# Side-chain swaps in a minibinder against a cupin barrel

The site on this Cupin 2 conserved barrel domain-containing protein, from Erysipelotrichales, posed a mixed chemical problem. Aromatic and aliphatic side chains lay among acidic loops and exposed backbone groups, so a binder had to cover nonpolar surface without leaving the neighboring polar atoms cut off from both water and partners.

Target sequence: MDYINKNSITVDALCGRGLIRAVGKNSCFDSDKMTVGYALYRKEYGIMEPHAHAEETVIITKSVNGYVSWGNDAHHLQRTIALEEGMILHIPENEWHAFHYDEGGCVEIVFIYGQGDNCRPEDNER

Starting binder sequence: NEKEELHYFALQMTRWYLDRYAERGGASDKAVEFFKELLDYYVERGYLTEEEAEEFAEEIKKLQ

Predicted structure:
């Protein structure tokens, strides 16, 4: 059994979010079968853009004035809900979504993929 | 293309914030500052034109 506290993992600052990579490829613990980490949506990481990727499950661990919008493409994120701690989101493959927050707010999540690759198209830009 | 797609996204997000502030009866000075930072980001990325951003900036002034 391997263990670590998220506070001991270096936050990788990306466009729109900070990533804490715990399990998967290029993560603290190697896995070919799953990706698990935290994502931090805060003003210091810039504005998040919408994205779509492999099927994902998200657990909301913190929400201060936080929201998620989603739809079938980046043009039409027609649905929005407020986020609360403990919410679980199941995001189908290629469903476009964006986490966002109002002034003074932030969102923190645990993300889970059923594959070891945690690379997203926007991550190729660093 | 991606800029055209993100143009529509930027319009949706900008409108969402304005509607939200209107529903709450106005925007605080800090909310206006946050919103203007959002507009500046979208202009820098090419998702909004400077003209579009100025129009939104005038809208939030009415809520201040």
């Amino acid at each position: 059994m391997d263990y670590i506290n998220k506070n001991s993992i270096t936050v990788d600052a990306l466009c729109g979010r900070g990533l804490i990579r715990a399990v998967g490829k290029n993560s603290c613990f190697d896995s070919d079968k799953m990706t698990v980490g935290y994502a931090l949506y805060r003003k210091e990481y810039g504005i998040m853009e919408p994205h779509a990727h492999a099927e994902e499950t998200v657990i909301i661990t913190k929400s201060v004035n936080g929201y998620v919008s989603w739809g079938n493409d980046a043009h039409h994120l027609q649905r929005t809900i407020a986020l609360e701690e403990g919410m679980i989101l199941h995001i189908p493959e290629n469903e476009w979504h964006a986490f966002h927050y109002d002034e003074g707010g932030c969102v923190e999540i645990v993300f889970i993929y059923g594959q070891g690759d945690n690379c997203r198209p926007e991550d190729n830009e660093r | 293309n991606e800029k055209e797609e993100l143009h529509y996204f930027a319009l949706q997000m900008t409108r969402w914030y304005l509607d939200r502030y209107a529903e709450r009866g106005g925007a605080s000075d800090k909310a206006v500052e946050f919103f203007k930072e959002l507009l500046d980001y979208y202009v820098e990325r090419g998702y909004l034109t400077e003209e579009e951003a100025e129009e939104f900036a005038e809208e939030i002034k009415k809520l201040q």

The 64-residue minibinder met the site with two helices. Each step tested one swap in the binder against the baseline, meaning the best design up to that point. All structures and changes in binding came from computational prediction, and none was measured.

## 1. Y17->D

Binder Y17, on helix 1, hydrogen-bonded to the backbone of target Y101 and lay against Y101 and D102. With aspartate in its place, the design ranked worse, and the baseline stood. The model could not place this variant with confidence, so its contacts were unknown. Aspartate probably suffered from being unable to donate the hydrogen bond, and perhaps from bringing negative charge near target D102.

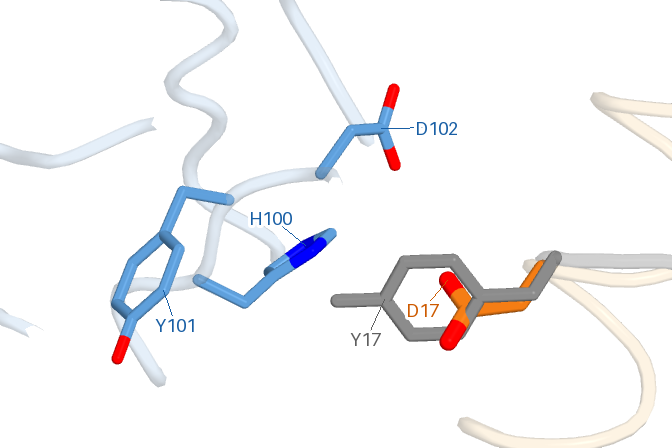
Y17->D, with the old side chain in gray, the new one in orange, and target H100, Y101 and D102 in blue. The close-ups each come from a single predicted structure, whose polar contacts are dashed; the text counts only contacts that most of the models share.

## 2. Q12->Y

Tyrosine replaced binder Q12, a helix 1 residue that hydrogen-bonded to the backbone of target L77. Predicted affinity stayed about level, and the swap was not kept. Y12 preserved that bond, added one to target T80 and rested against S69 and L77. Farther along, binder R24 and A31 reached target E103, while binder Y17 and Y21 lost contact with D102. The gains and losses may have canceled.

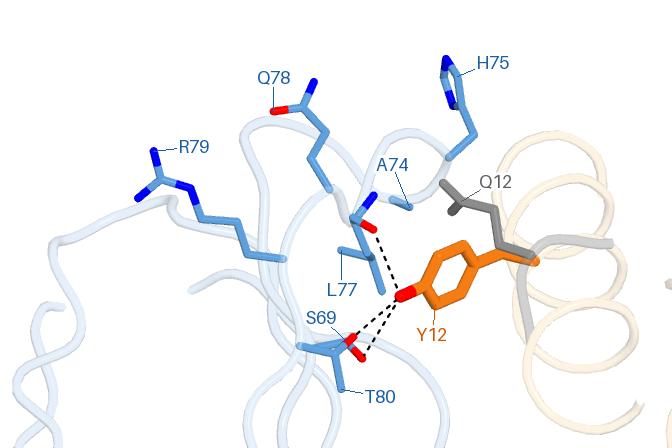
Q12->Y among target residues including S69, L77 and T80.

## 3. R20->I

On helix 1, binder R20 formed a salt bridge with target D102 and both touched and hydrogen-bonded to Y67. Changing it to isoleucine left the ranking about the same, so the baseline kept arginine. I20 had no lasting contact with the target. The arginine's interactions apparently added little net benefit, as is common for polar contacts that compete with water.

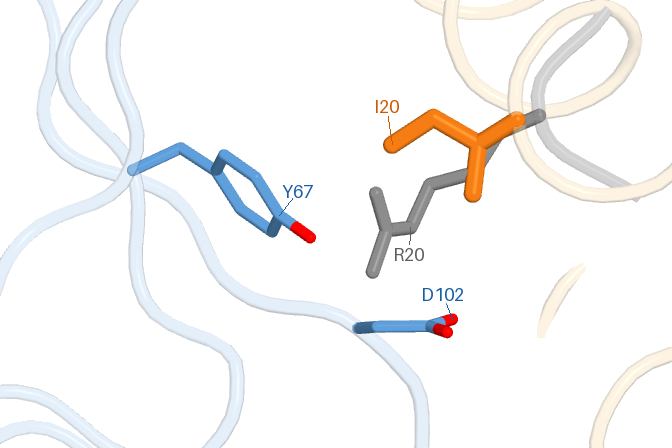
R20->I beside target Y67 and D102.

## 4. Y17->K

Lysine took the place of binder Y17, whose ring met target Y101 and D102 and whose hydroxyl bonded to the Y101 backbone. The modelled interaction was about as strong as before, and tyrosine stayed. K17 maintained the backbone bond and formed a salt bridge with D102. Binder Y21 shifted from target D102 to E103, and binder R24 bonded to target Y67. A long hydrogen-bond donor thus seemed able to stand in for the ring.

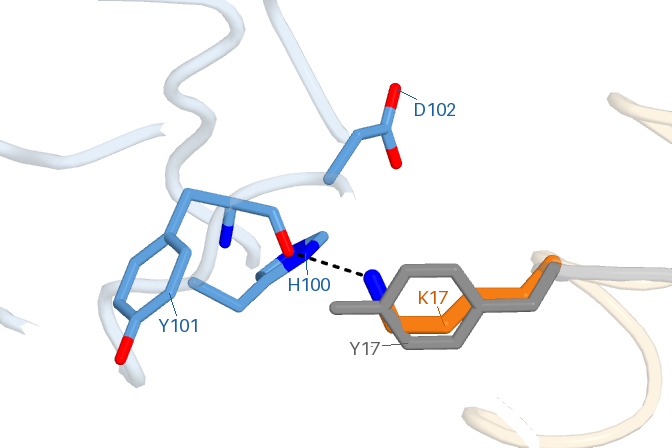
Y17->K with target H100, Y101 and D102.

## 5. Y17->M

Methionine was next substituted for binder Y17, the hydrogen-bond partner of the target Y101 backbone and a neighbor of D102. Predicted affinity decreased, and the swap was dropped. No reliable binding arrangement emerged. Methionine and aspartate both lack the side-chain donor that tyrosine and lysine carry, which suggested that the backbone bond mattered more here than nonpolar bulk.

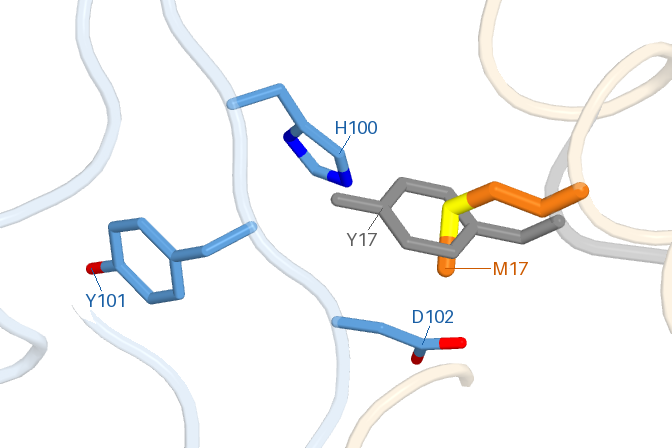
Y17->M near target H100, Y101 and D102.

## 6. F9->Y

Binder F9, on helix 1, sat in a nonpolar patch formed by target P50, L77 and A98. Adding a hydroxyl to make tyrosine had little effect on the ranking, and phenylalanine remained. Y9 covered the same residues. The ring common to both probably supplied the useful contact, with the hydroxyl merely accommodated.

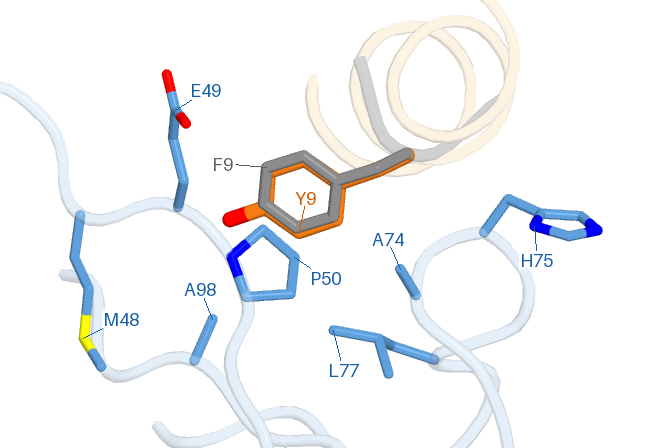
F9->Y and surrounding target residues, including P50, L77 and A98.

## 7. E2->R

Near the start of helix 1, binder E2 made no persistent contact with the target. When it became arginine, the modelled interaction got stronger, and this variant became the baseline.

R2 formed a salt bridge with target E49, hydrogen-bonded to the P50 backbone and leaned against E122. Elsewhere, binder E5 met target A74, binder Y41 bonded to the backbone of target I47, and binder Y42 also reached I47. Exchanging a negative charge for a long, positive donor likely suited this acidic edge of the site.

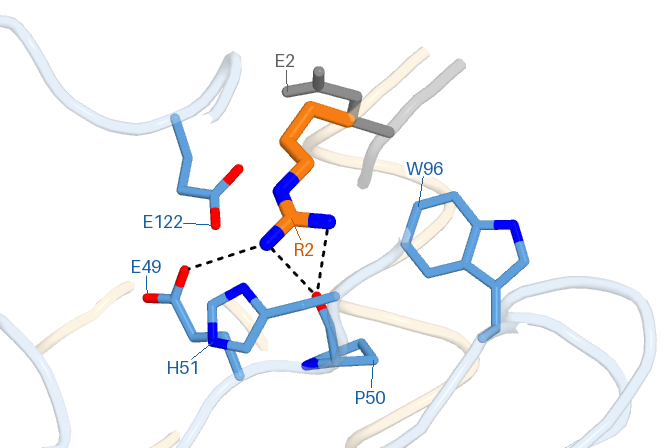
E2->R with target E49, P50, H51, W96 and E122.

## 8. M13->H

Histidine replaced binder M13, which lay against target H100 from the middle of helix 1. The variant ranked worse than the baseline and was set aside. H13 still touched H100, but binder R2 lost target E122 and binder L6 lost target P50. A rigid, polar ring may have fitted less well than flexible methionine, altering how the helix sat.

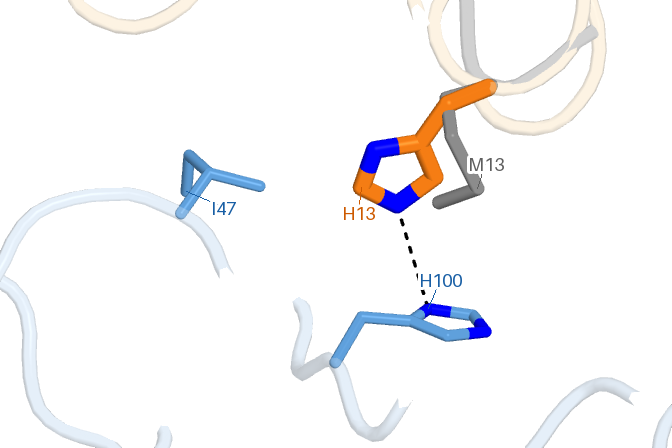
M13->H next to target I47 and H100.

## 9. Y42->D

On helix 2, binder Y42 rested against target I47. Aspartate at this position left predicted affinity essentially unchanged, and the baseline held. D42 only grazed I47. Binder Y41 lost its bond to the I47 backbone, and binder R2 and L6 parted from target E122 and P50, respectively. The ring therefore looked dispensable. The same R2 and L6 losses had accompanied M13->H, so they alone were unlikely to explain that result.

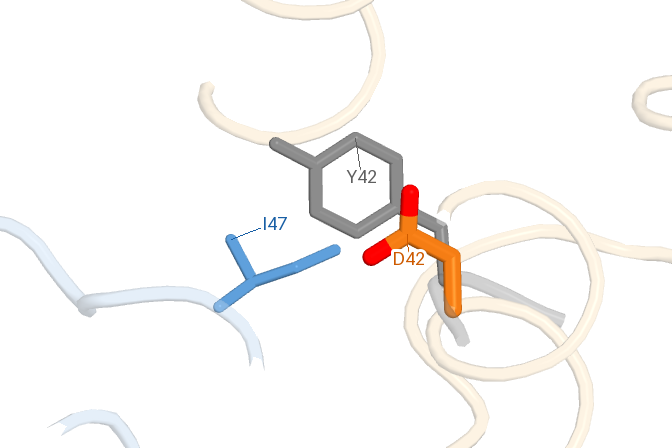
Y42->D alongside target I47.

## 10. E5->Q

Binder E5, touching target A74 from helix 1, was changed to its neutral counterpart, glutamine. The two designs ranked about equally, and glutamate was retained. Q5 kept the A74 contact, while binder F9 gained target E49 and binder R2 lost target E122. Charge seemed unimportant at a position whose partner was a small, uncharged residue.

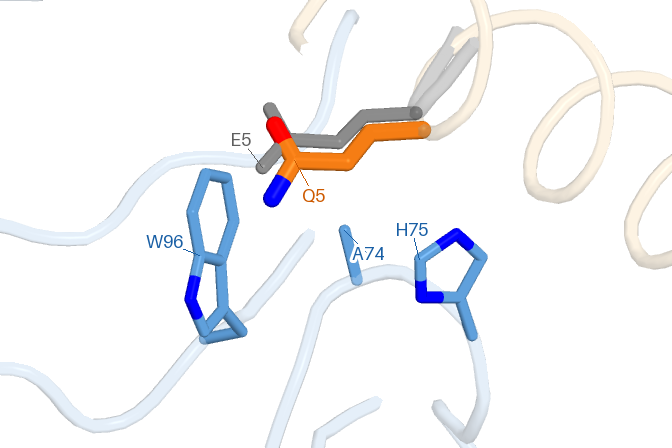
E5->Q near target A74, H75 and W96.

## 11. L38->Y

This swap put tyrosine in place of binder L38, a helix 2 residue in contact with target I47. The modelled interaction got neither clearly stronger nor weaker, so leucine stayed. Y38 also lay against I47, and binder R2 again lost target E122. There appeared to be room for a larger side chain, but no reward for it.

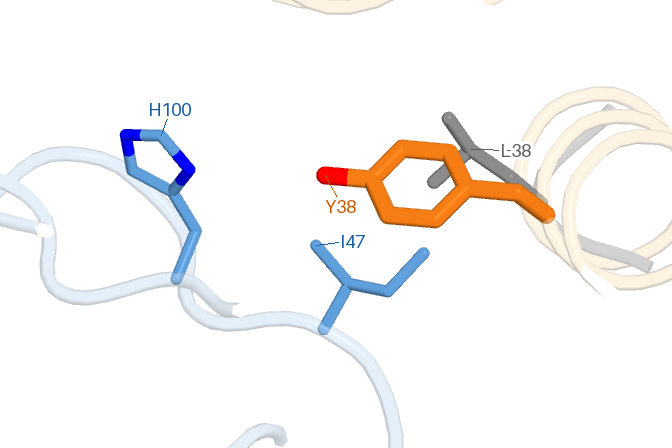
L38->Y with target I47 and H100.

## 12. M13->T

Binder M13, the helix 1 neighbor of target H100, was exchanged for threonine. Predicted affinity decreased sharply, and methionine was kept. The model gave no dependable placement from which to read contacts. Threonine is short, polar and branched near the backbone, so it may have left a gap and strained the helix. Together with the histidine result, this pointed to a need for a long, flexible, nonpolar side chain.

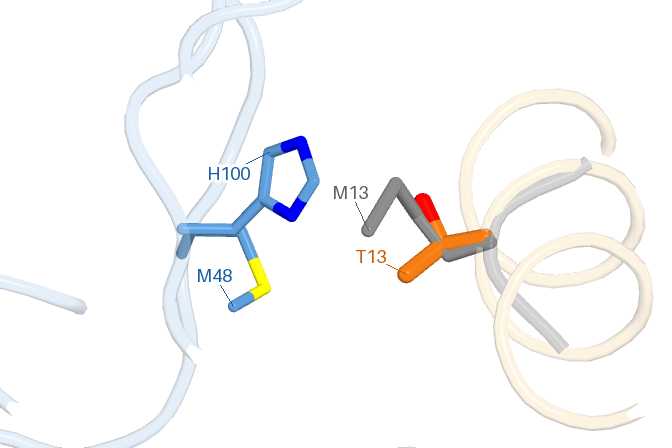
M13->T beside target M48 and H100.

## 13. Y41->A

Binder Y41, on helix 2, lay against target I47 and hydrogen-bonded to its backbone. Trimmed to alanine at this position, the design ranked better and became the baseline, now carrying E2->R/Y41->A.

A41 still touched I47, though without the hydrogen bond. Binder R45 and the binder's loop residue Y47 now also met target I47, and binder F9 reached target E49. Removing the bulky ring plausibly let this end of helix 2 settle closer to the target loop.

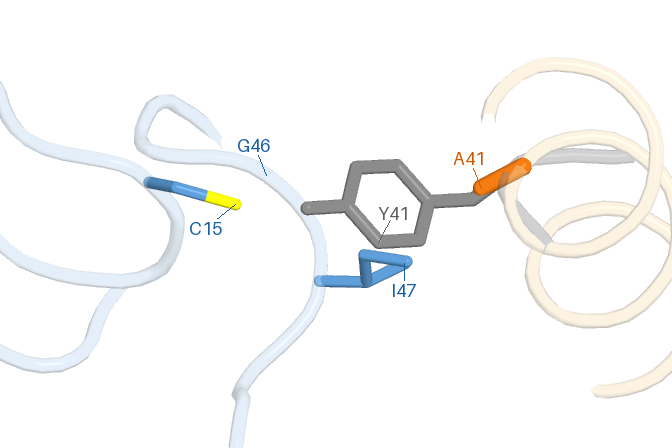
Y41->A with target C15, G46 and I47.

## 14. Y8->E

Glutamate replaced binder Y8, whose ring met target H75 from helix 1. The ranking hardly moved, and the swap was not carried forward. E8 remained against H75. Since such different side chains served about equally, this contact probably did not depend on an aromatic ring.

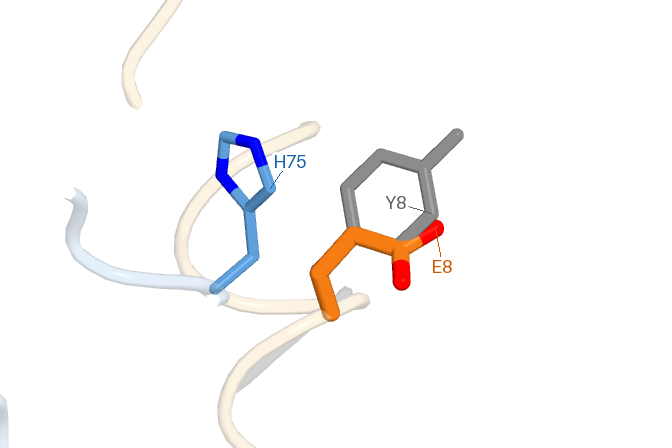
Y8->E next to target H75.

## 15. W16->V

The broad ring of binder W16, on helix 1, spanned target Y67, T80 and H100. With valine there, predicted affinity was roughly unchanged, and the baseline kept tryptophan.

V16 only brushed target S69, L77, T80 and H100. Binder Y17 lost contact with target D102, and binder R20 and Y21 lost their hydrogen bonds to target Y67 and D102. Meanwhile, binder Q12 gained a bond to the target A74 backbone and contact with H75 and H76. That may have compensated, but the contacts did not fully explain the tolerance.

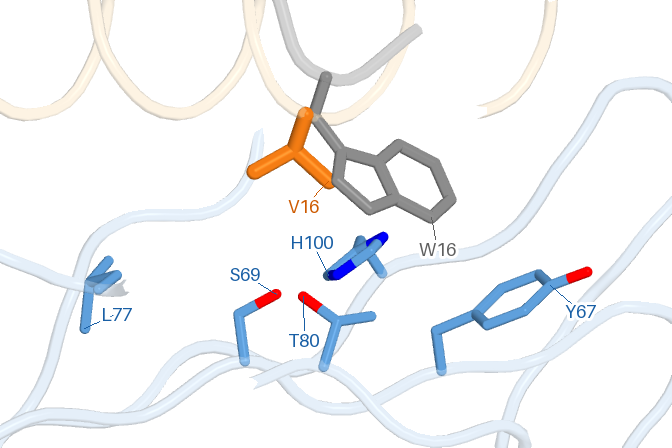
W16->V among target Y67, S69, L77, T80 and H100.

## 16. Q12->N

Binder Q12, which in this baseline touched target L77 and bonded to its backbone, was shortened to asparagine. Predicted affinity increased, and the swap joined the baseline.

N12 hydrogen-bonded instead to the backbone of target H75 and nestled against H76. Binder Y17 gained a bond to target H100, and binder R45 gained one to the target I47 backbone. The shorter amide may have allowed closer seating than glutamine or tyrosine, both of which had bonded to L77.

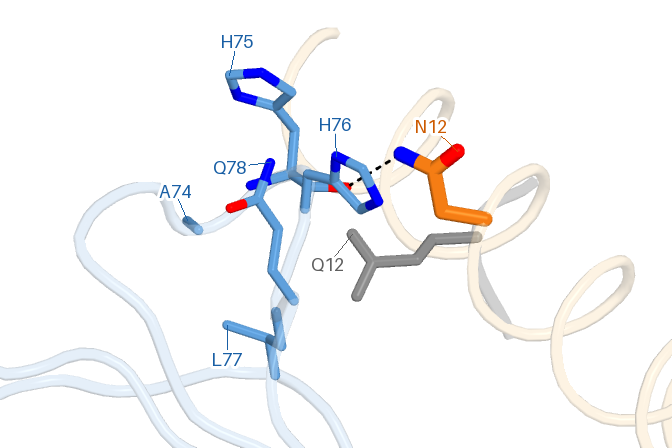
Q12->N along target A74, H75, H76, L77 and Q78.

## What this target wanted from a binder

The best design carried E2->R/Q12->N/Y41->A. It ranked far better than the start, and its interface was predicted with confidence.

Final binder sequence: NRKEELHYFALNMTRWYLDRYAERGGASDKAVEFFKELLDAYVERGYLTEEEAEEFAEEIKKLQ

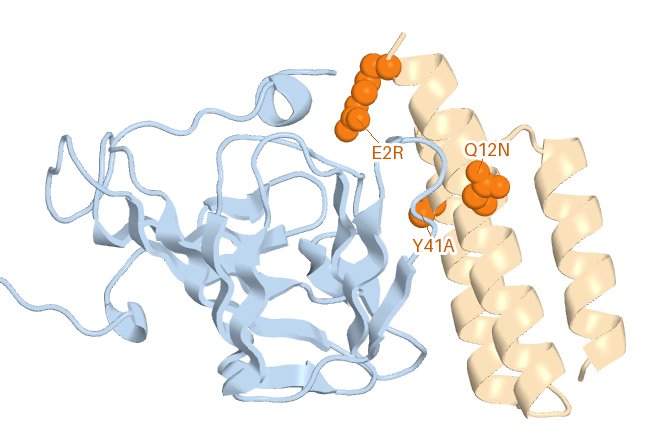
The whole final complex, with the target in pale blue, the binder in pale orange and the side chains from E2->R/Q12->N/Y41->A as orange spheres.

On binder helix 1, the predictions favored flexible, nonpolar methionine at position 13 against target H100, and a long donor, tyrosine or lysine, at 17 for the target Y101 backbone. They also favored arginine at 2 near target E49, and a short amide at 12 for the target H75 backbone. Either ring tested at binder position 9 covered target P50, L77 and A98.

On helix 2, the model preferred small alanine at 41, with binder L38, Y42, R45 and the nearby Y47 gathered around target I47. Binder positions 5, 8, 16, 20, 38 and 42 each tolerated the single swap tried. The salt bridges from binder R24, E37 and R45 to target D102, K43 and E49, respectively, were not tested directly.

The predictions argued against histidine and especially threonine at binder position 13, against side chains lacking a donor at 17, and against keeping an acid at 2 or a bulky ring at 41.